Side-chain replacements in an antibody Fv designed against NapD

The target is the chaperone NapD from Gammaproteobacteria: MNICSAIVHAKPEMAGVVRTDLERFPGVEIHGGVEEGKLIVTLEGENDDALADTMAEFNDVTGVINTVMIYHYCAEESADEEVSK

The starting Fv is: VH: EVQLVQSGAEVKKPGSSVKVSCKASGYTLNNYAISWVRQAPGQGLEWMGVIDFTSGRTNYAQKFQGRVTITADESTSTAYMELSSLRSEDTAVYYCARHPILGPEFVTYWGQGTLVTVSS VL: NFMLTQPHSVSESPGKTVTISCTRSSGSIALFAVQWYQQRPGSAPTTVIYENDERPSGVPDRFSGSIDSSSNSASLTISGLKTEDEADYYCQSHSLSSGSDVFGGGTKLTVL

Modelled complex:
């Protein structure tokens, strides 16, 4: 499970609609910034390719100006990896 | 204000290990990551690895994989970086840096640095 | 993986303007937030620009950041140069594929 945080800049008048549309993506949570049009988003996905695909799709959402990734780290649980077989 | 206070300078022999601490104070309101970055004398900044402070999950630079261990103690707001099998080229200032993941301000804050000298 | 390339050094006179470039070798500069750090001799780095063009509280507005997608680069611009601006400057971005921070090689700014 990989996690990143991003800022989605939206036209202020469309921020509520953008929030609703972004929340339809799997693994996406909105943590604030809607009133400023600077939506703070976390994405969880199975791998980095899935995260990249989702982030690219944000720019196709009506009302989005741009999307900028702030930070990324691998959040995979090591216990499952240590159980070999 | 957010402050990162690191443990003091160390002098180590080749083949030994060093463990540097980084205590965060001020605000602990959101999820954040602690990264470790070193700087050899006269050189640039080199990323070593990161820990998600809340989950304890880590990611290490390939160069240090197998020699570096980054841990966190949430109860004391302290992260640790341990580097083993020290060599003279590990002589550097070691920095911790805090990355806010959830904002509202995404400013990286740096610790003061810890000089580690590896000499025979 | 990718590299962030900065000039090794730049110099300029007090009161003038300098621009330090940071070119990303692969992947889009615009997709991942760029930070700029100032490091004075003997000191830890401090953030002067985050999120491409934002200033932390306390950083003068003569510091500015920008992105140019056509050259795939970021820039730090310092206007009204002061002698206290003499420092090393590092750009930093993030690698999604390796999950790591990537630093530019650093630029020594001399104010003559």
């Amino acid at each position: 499970m990989n996690i990143c945080s991003a800022i989605v800049h939206a036209k202020p008048e469309m921020a509520g609609v953008v929030r609703t549309d972004l929340e339809r993506f799997p693994g996406v949570e909105i943590h604030g910034g809607v009133e400023e049009g600077k939506l703070i988003v976390t994405l969880e996905g199975e791998n980095d390719d899935a995260l990249a695909d989702t982030m690219a799709e944000f720019n196709d959402v009506t009302g989005v100006i741009n999307t900028v990734m702030i930070y990324h780290y691998c959040a995979e649980e090591s216990a499952d990896e240590e159980v070999s077989k | 204000e957010v402050q990162l206070v690191q443990s003091g300078a160390e002098v180590k022999k080749p083949g030994s290990s060093v463990k540097v601490s980084c205590k965060a104070s001020g605000y602990t309101l959101n999820n954040y990551a602690i990264s470790w970055v070193r700087q050899a004398p006269g050189q640039g900044l080199e990323w070593m690895g990161v820990i998600d402070f809340t989950s304890g999950r880590t990611n290490y630079a390939q160069k240090f994989q197998g020699r570096v261990t980054i841990t966190a103690d949430e109860s004391t707001s302290t992260a640790y970086m341990e580097l083993s099998s020290l060599r003279s080229e590990d002589t550097a200032v070691y920095y911790c840096a805090r990355h806010p993941i959830l904002g509202p301000e995404f400013v990286t804050y740096w610790g003061q640095g810890t000089l580690v000298t590896v000499s025979s | 993986n990718f590299m962030l390339t900065q000039p090794h050094s730049v110099s300029e006179s007090p009161g003038k303007t300098v621009t330090i470039s940071c070119t990303r070798s692969s992947g889009s500069i615009a997709l991942f937030a760029v930070q700029w750090y100032q490091q004075r001799p003997g000191s830890a780095p401090t953030t002067v620009i985050y999120e491409n063009d934002e200033r932390p509280s306390g950083v003068p507005d003569r510091f500015s950041g920008s992105i140019d997608s056509s050259s795939n680069s970021a820039s730090l611009t310092i206007s009204g140069l002061k002698t206290e601006d003499e420092a090393d400057y590092y750009c930093q971005s993030h690698s999604l594929s390796s999950g790591s921070d990537v630093f530019g090689g650093g630029t020594k700014l001399t104010v003559l």

The site consists mainly of target strands bordered by a helix. The VL backbone hydrogen-bonds to NapD Met69, while side chains from both VH and VL gather around the stretch from Met69 to Tyr73. Residues are numbered sequentially along each chain, and Fv residues are labelled VH or VL. Every structure here, like every gain, loss or tie, is computed rather than measured. Each variant is made from, and compared with, the best design so far, called the reference.

The first variant combines VH Arg57Phe, VH Ile101Asp and VL Phe32Met. Originally, the arginine touches NapD Ala75, the isoleucine meets Tyr73 and Ser5, and the phenylalanine lies against Met55 and Met69. The replacements are predicted to compromise affinity severely and are discarded. No reliable pose emerges, but burying a charge in place of isoleucine may be costly.

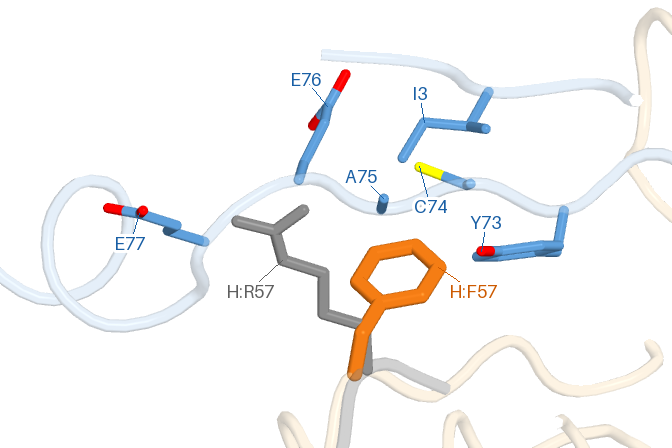
VH Arg57Phe is overlaid on the reference pose near NapD Tyr73 and Ala75, with the old side chain gray, the new one orange and target residues blue. The close-ups each come from a single predicted structure, whose polar contacts are dashed; the text follows the consensus of the predictions, so the two can differ.

VH Phe106Ser replaces a ring resting on NapD Ile7, Ile40 and Ile70, while VL Gly99Leu alters a residue grazing His72. In the model, the pair appears to weaken binding, so the reference stands. The pose is uncertain, although a small, polar serine would probably cover three isoleucines poorly.

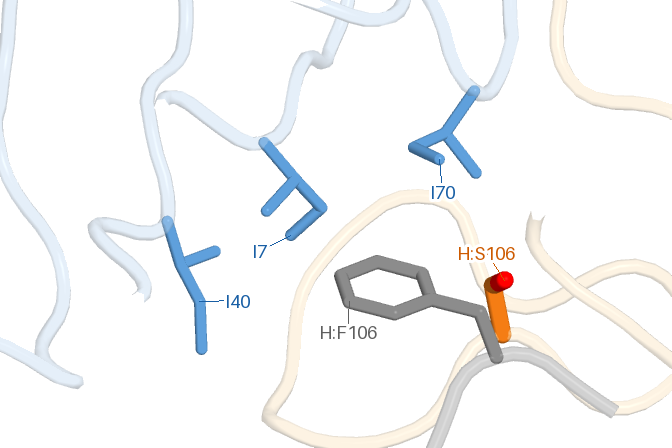
VH Phe106Ser is shown with NapD Ile7, Ile40 and Ile70.

Next come VL Leu31Met and VL His94Phe. The leucine shares a backbone hydrogen bond with NapD Met69, and the histidine touches Met69, Tyr71 and His72, bonding to the His72 backbone. With these replacements, predicted binding gets better, and both enter the reference. The methionine keeps its backbone bond and reaches NapD Met55, the phenylalanine covers Met69, Ile70 and Tyr71, and the VL Leu96 backbone now bonds to His72. Fuller nonpolar coverage plausibly explains the gain.

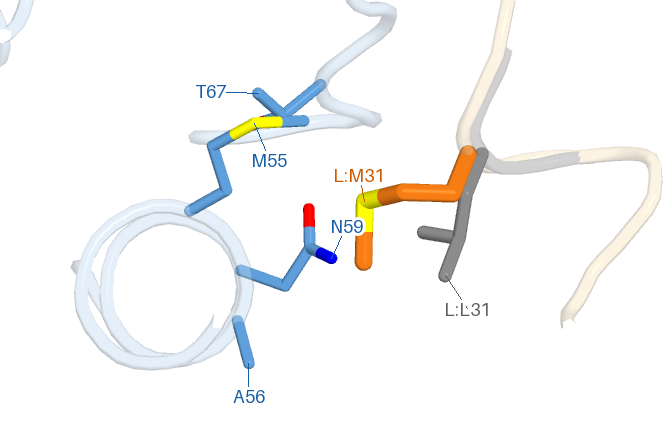
VL Leu31Met is shown with NapD Met55, Ala56 and Thr67.

VH Ser55Trp changes a residue with no lasting contact, and VL Ala33Val changes one whose backbone pairs with NapD Met69. Together they lower predicted affinity and are set aside. Without a dependable pose, the contacts offer no explanation.

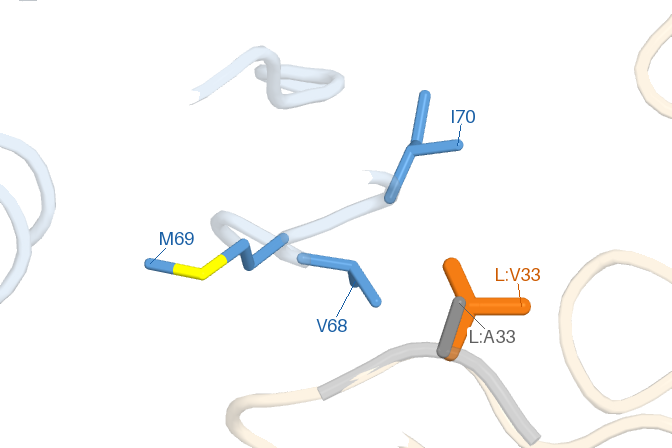
VL Ala33Val is shown with NapD Val68, Met69 and Ile70.

Another variant joins VH Ser35Asn, VL Phe32Trp and VL Phe94Tyr. The serine brushes NapD Tyr71, both rings touch Met69, and VL Phe94 also meets Ile70 and Tyr71. By calculation, the combination appears to weaken binding greatly, and it is dropped. No clear pose results, but the space around NapD Met69 may not accept a larger ring or an added hydroxyl.

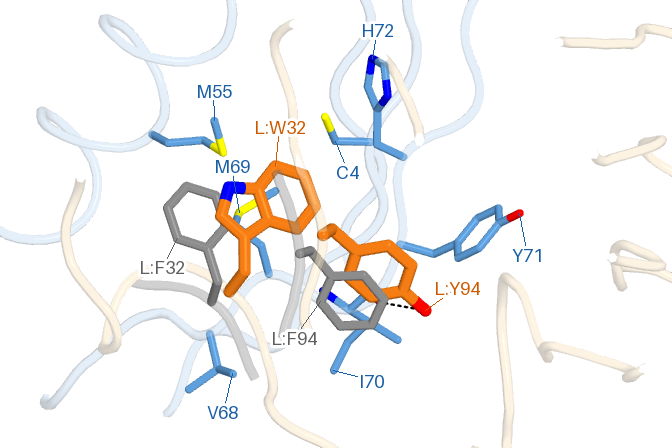
VL Phe32Trp and VL Phe94Tyr are shown with NapD Met55 and Val68 through His72.

Consider VH Asp52Asn, VH Ser55Trp and VL Ser98Arg. The aspartate rests on NapD Tyr73, and neither serine holds a steady contact. Here modelled binding improves, and all three are kept. In a shifted pose, the tryptophan spans NapD Ile3, Cys4 and Tyr73, while the asparagine only skims Tyr71 and Tyr73 and the arginine skims His72. The broad indole looks the likeliest contributor because it covers additional nonpolar surface, though it also appears in an earlier losing pair.

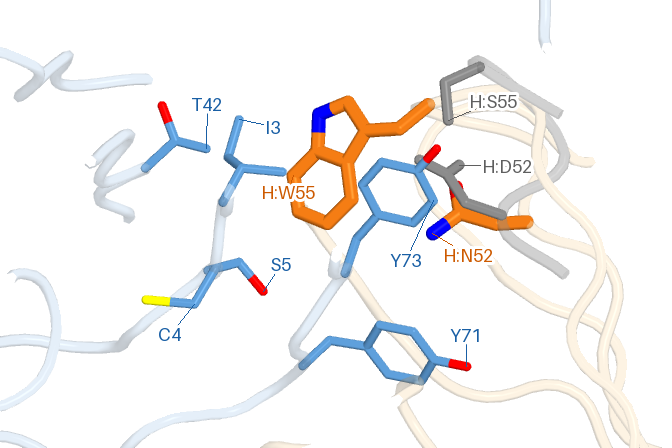
VH Ser55Trp and VH Asp52Asn are shown with NapD Ile3, Cys4, Tyr71 and Tyr73.

VH Pro100Asp replaces a proline lying on NapD Ile70, and VL Asp53Asn alters a residue without stable contacts. The replacements leave predicted affinity about the same and are not retained. The new aspartate finds no steady partner, but the pose shifts, bringing VL Ala33 onto NapD Ile70 and VL Phe94 onto Met69 and His72, perhaps in compensation.

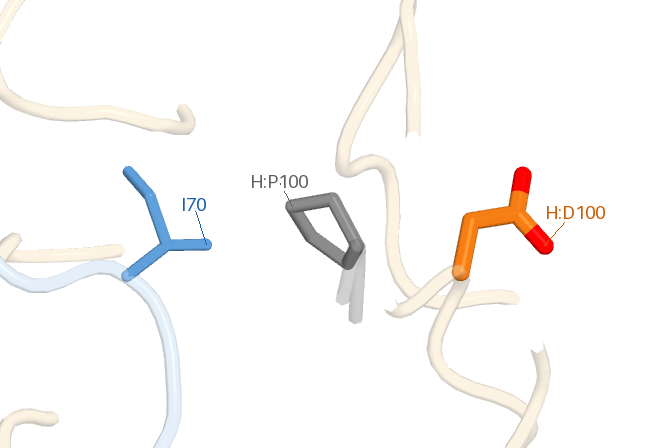
VH Pro100Asp is shown with NapD Ile70.

VH Pro100Ala changes the same proline, now with VL Met31Leu at a residue touching NapD Ala52 and Met55. In the model, this pair appears neutral, and the reference is unchanged. The alanine makes only glancing contacts, and the leucine loses the helix packing but keeps the backbone bond to NapD Met69. That packing therefore seems dispensable, hinting that VL Phe94 matters more in the earlier gain.

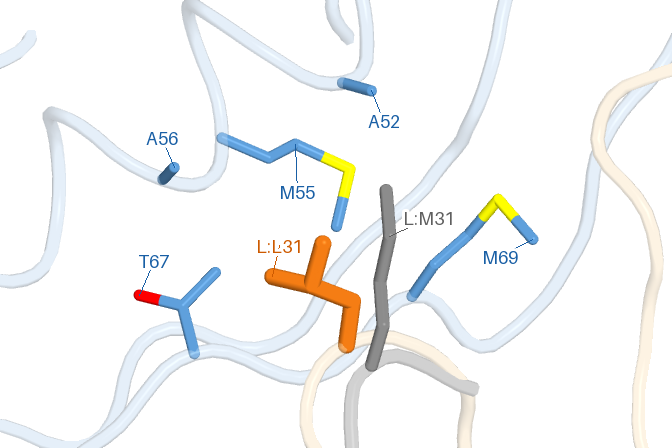
VL Met31Leu is shown with NapD Ala52, Met55 and Met69.

VH Leu102Gln replaces a leucine against NapD His31, and VL Ala33Ile changes the alanine bonded to Met69. For this pair, computed binding gets far worse, and both replacements are discarded. The pose is unresolved, so lost nonpolar contact and crowding at the strand are only possibilities.

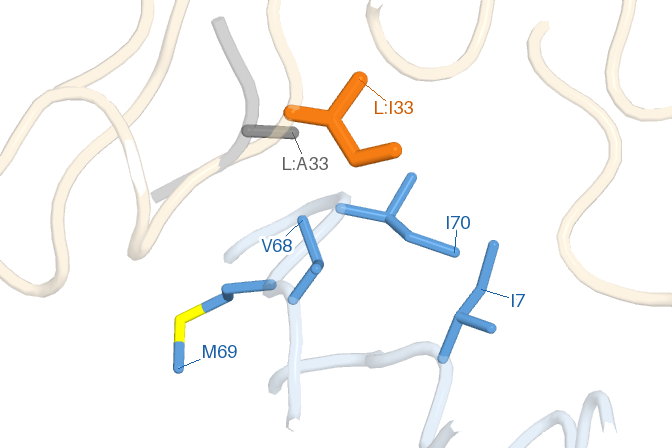
VL Ala33Ile is shown with NapD Ile7, Val68, Met69 and Ile70.

VH Phe106Val replaces the ring on the three target isoleucines, while VL Leu96Ile alters a contact with NapD Asp48, Met69 and His72. The replacements reduce predicted affinity, and neither is kept. In the shifted pose, the valine reaches only NapD Ile70, and the isoleucine rests on Ala52 while keeping a backbone bond to His72. Valine is probably too short to span the patch, though either replacement could contribute.

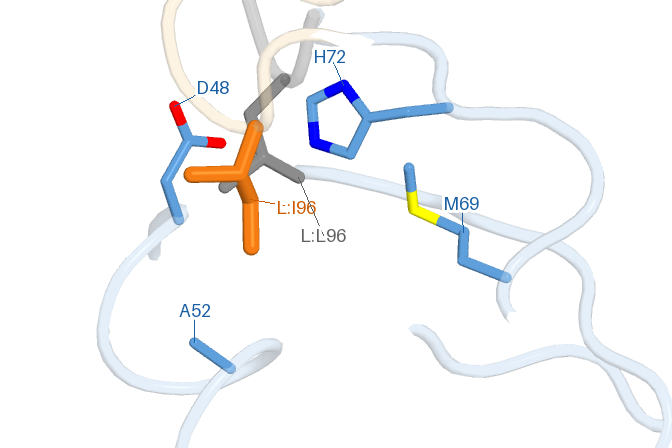
VL Leu96Ile is shown with NapD Asp48, Ala52, Met69 and His72.

VL Ala33Val is now paired with VL Asp53Asn. The alanine has its backbone bond to NapD Met69, and the aspartate has no steady partner. By calculation, the pair appears to boost binding, and it becomes the reference. The valine preserves the bond and touches NapD Val68 and Ile70, while the VH Pro104 backbone gains a bond to Lys38. Since the asparagine makes no lasting contact, a snug valine is the likelier cause. Its earlier loss alongside VH Ser55Trp suggests that any benefit depends on the surrounding sequence.

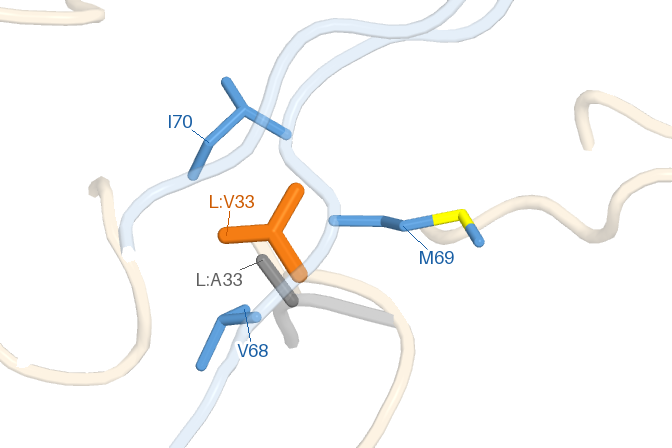
VL Ala33Val is shown beside NapD Val68, Met69 and Ile70.

VL Val33Trp changes that valine, and VL Glu51Trp replaces a glutamate that touches NapD Ile7 and forms a salt bridge with Lys38. Predicted binding gets far worse, and the reference stays. No trustworthy pose is found, but tryptophan cannot form the salt bridge, and two indoles may overcrowd the site.

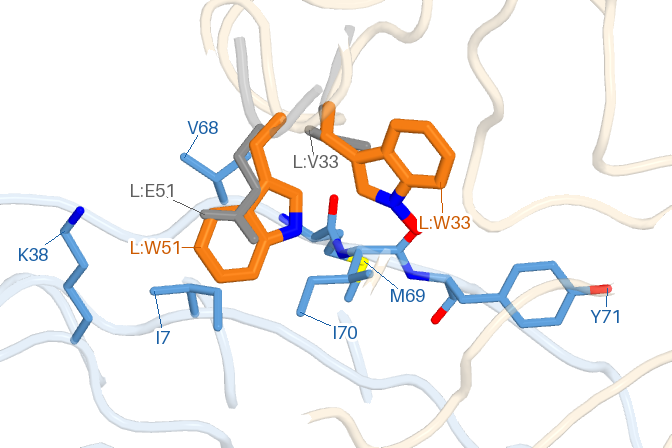
VL Val33Trp and VL Glu51Trp are shown with NapD Ile7, Lys38, Val68 and Ile70.

VH Arg57Tyr alters a residue now on NapD Tyr73, while VL Val33Met alters the contact with Val68 and Ile70. The replacements are predicted to cut affinity steeply and are rejected. The tyrosine adds a bond to the NapD His72 backbone, but the methionine misses Val68, and VL Leu96 loses Leu51 and Ala52. The lost packing may outweigh the new bond.

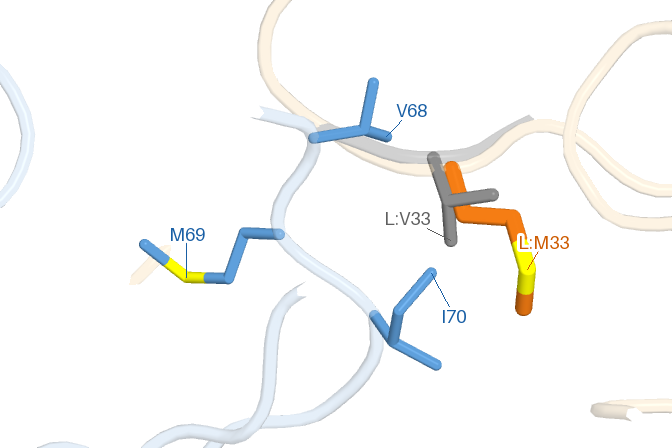
VL Val33Met is shown with NapD Val68, Met69 and Ile70.

VH Thr58Trp, VL Ala30Trp and VL Val33Phe come together. The threonine backbone bonds to NapD Tyr73, the alanine grazes Thr67 and Val68, and the valine meets Val68 and Ile70. In the model, they appear to compromise binding heavily, and none is kept. The tryptophans add no contacts. The phenylalanine reaches NapD Ile7, but VL Glu51 loses that contact and VL Phe94 loses Met69 and His72, suggesting that the added bulk displaces neighbours.

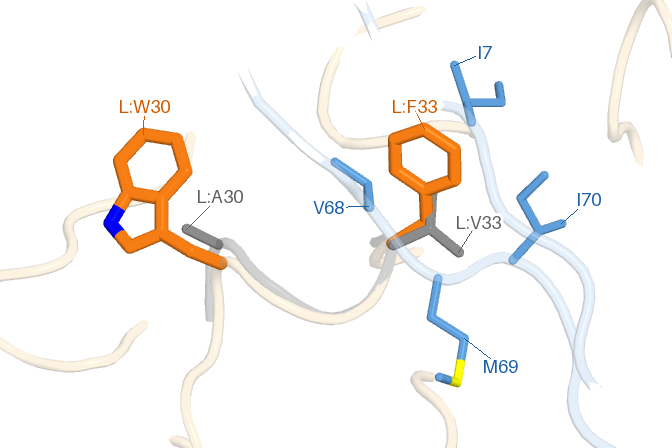
VL Val33Phe and VL Ala30Trp are shown with NapD Ile7, Val68 and Ile70.

VH Arg57Phe and VH Asn59Gly change two residues on NapD Tyr73, and VL Phe32Gln changes one on Met69. With this set, computed binding gets much worse, and the reference holds. The glycine loses its contact while the other two keep theirs, and VL Phe94 slips off NapD Met69 and His72. A polar glutamine may suit methionine poorly, and glycine may loosen its loop.

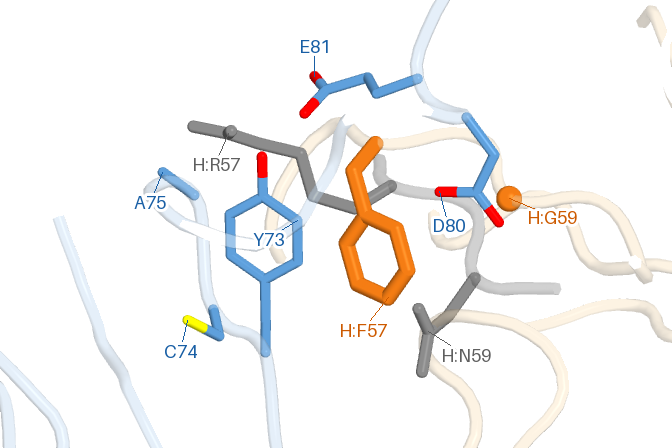
VH Arg57Phe and VH Asn59Gly are shown with NapD Tyr73, Cys74 and Ala75.

The best design carries VH Asp52Asn and Ser55Trp, with VL Leu31Met, Ala33Val, Asp53Asn, His94Phe and Ser98Arg. It is predicted to bind far better than the starting Fv, with moderate confidence in the modelled interface.

Its sequence is: VH: EVQLVQSGAEVKKPGSSVKVSCKASGYTLNNYAISWVRQAPGQGLEWMGVINFTWGRTNYAQKFQGRVTITADESTSTAYMELSSLRSEDTAVYYCARHPILGPEFVTYWGQGTLVTVSS VL: NFMLTQPHSVSESPGKTVTISCTRSSGSIAMFVVQWYQQRPGSAPTTVIYENNERPSGVPDRFSGSIDSSSNSASLTISGLKTEDEADYYCQSFSLSRGSDVFGGGTKLTVL

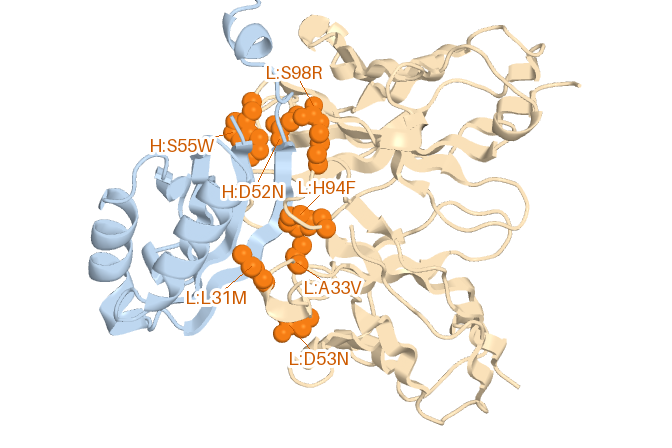
The whole complex shows NapD in pale blue and the Fv in pale orange, with side chains that differ from the start as orange spheres.

The predictions favor a binder that pairs with the NapD Met69 backbone through VL positions 31 and 33 and surrounds that strand with fitted nonpolar side chains. VL position 31 seems to accept methionine or leucine, while VL position 33 does best with valine in the improved background. Phenylalanine is favored at VL positions 32 and 94, and at VH position 106 over the isoleucine patch. VH Trp55 covers NapD Ile3, Cys4 and Tyr73, VL Leu96 meets the helix, and VL Glu51 pairs with Lys38.

The predictions disfavor anything larger than valine at VL position 33, smaller residues at VH position 106, and polar replacements at VH Ile101, VH Leu102 or VL Phe32. Because every variant changes several residues, each of these preferences remains an inference.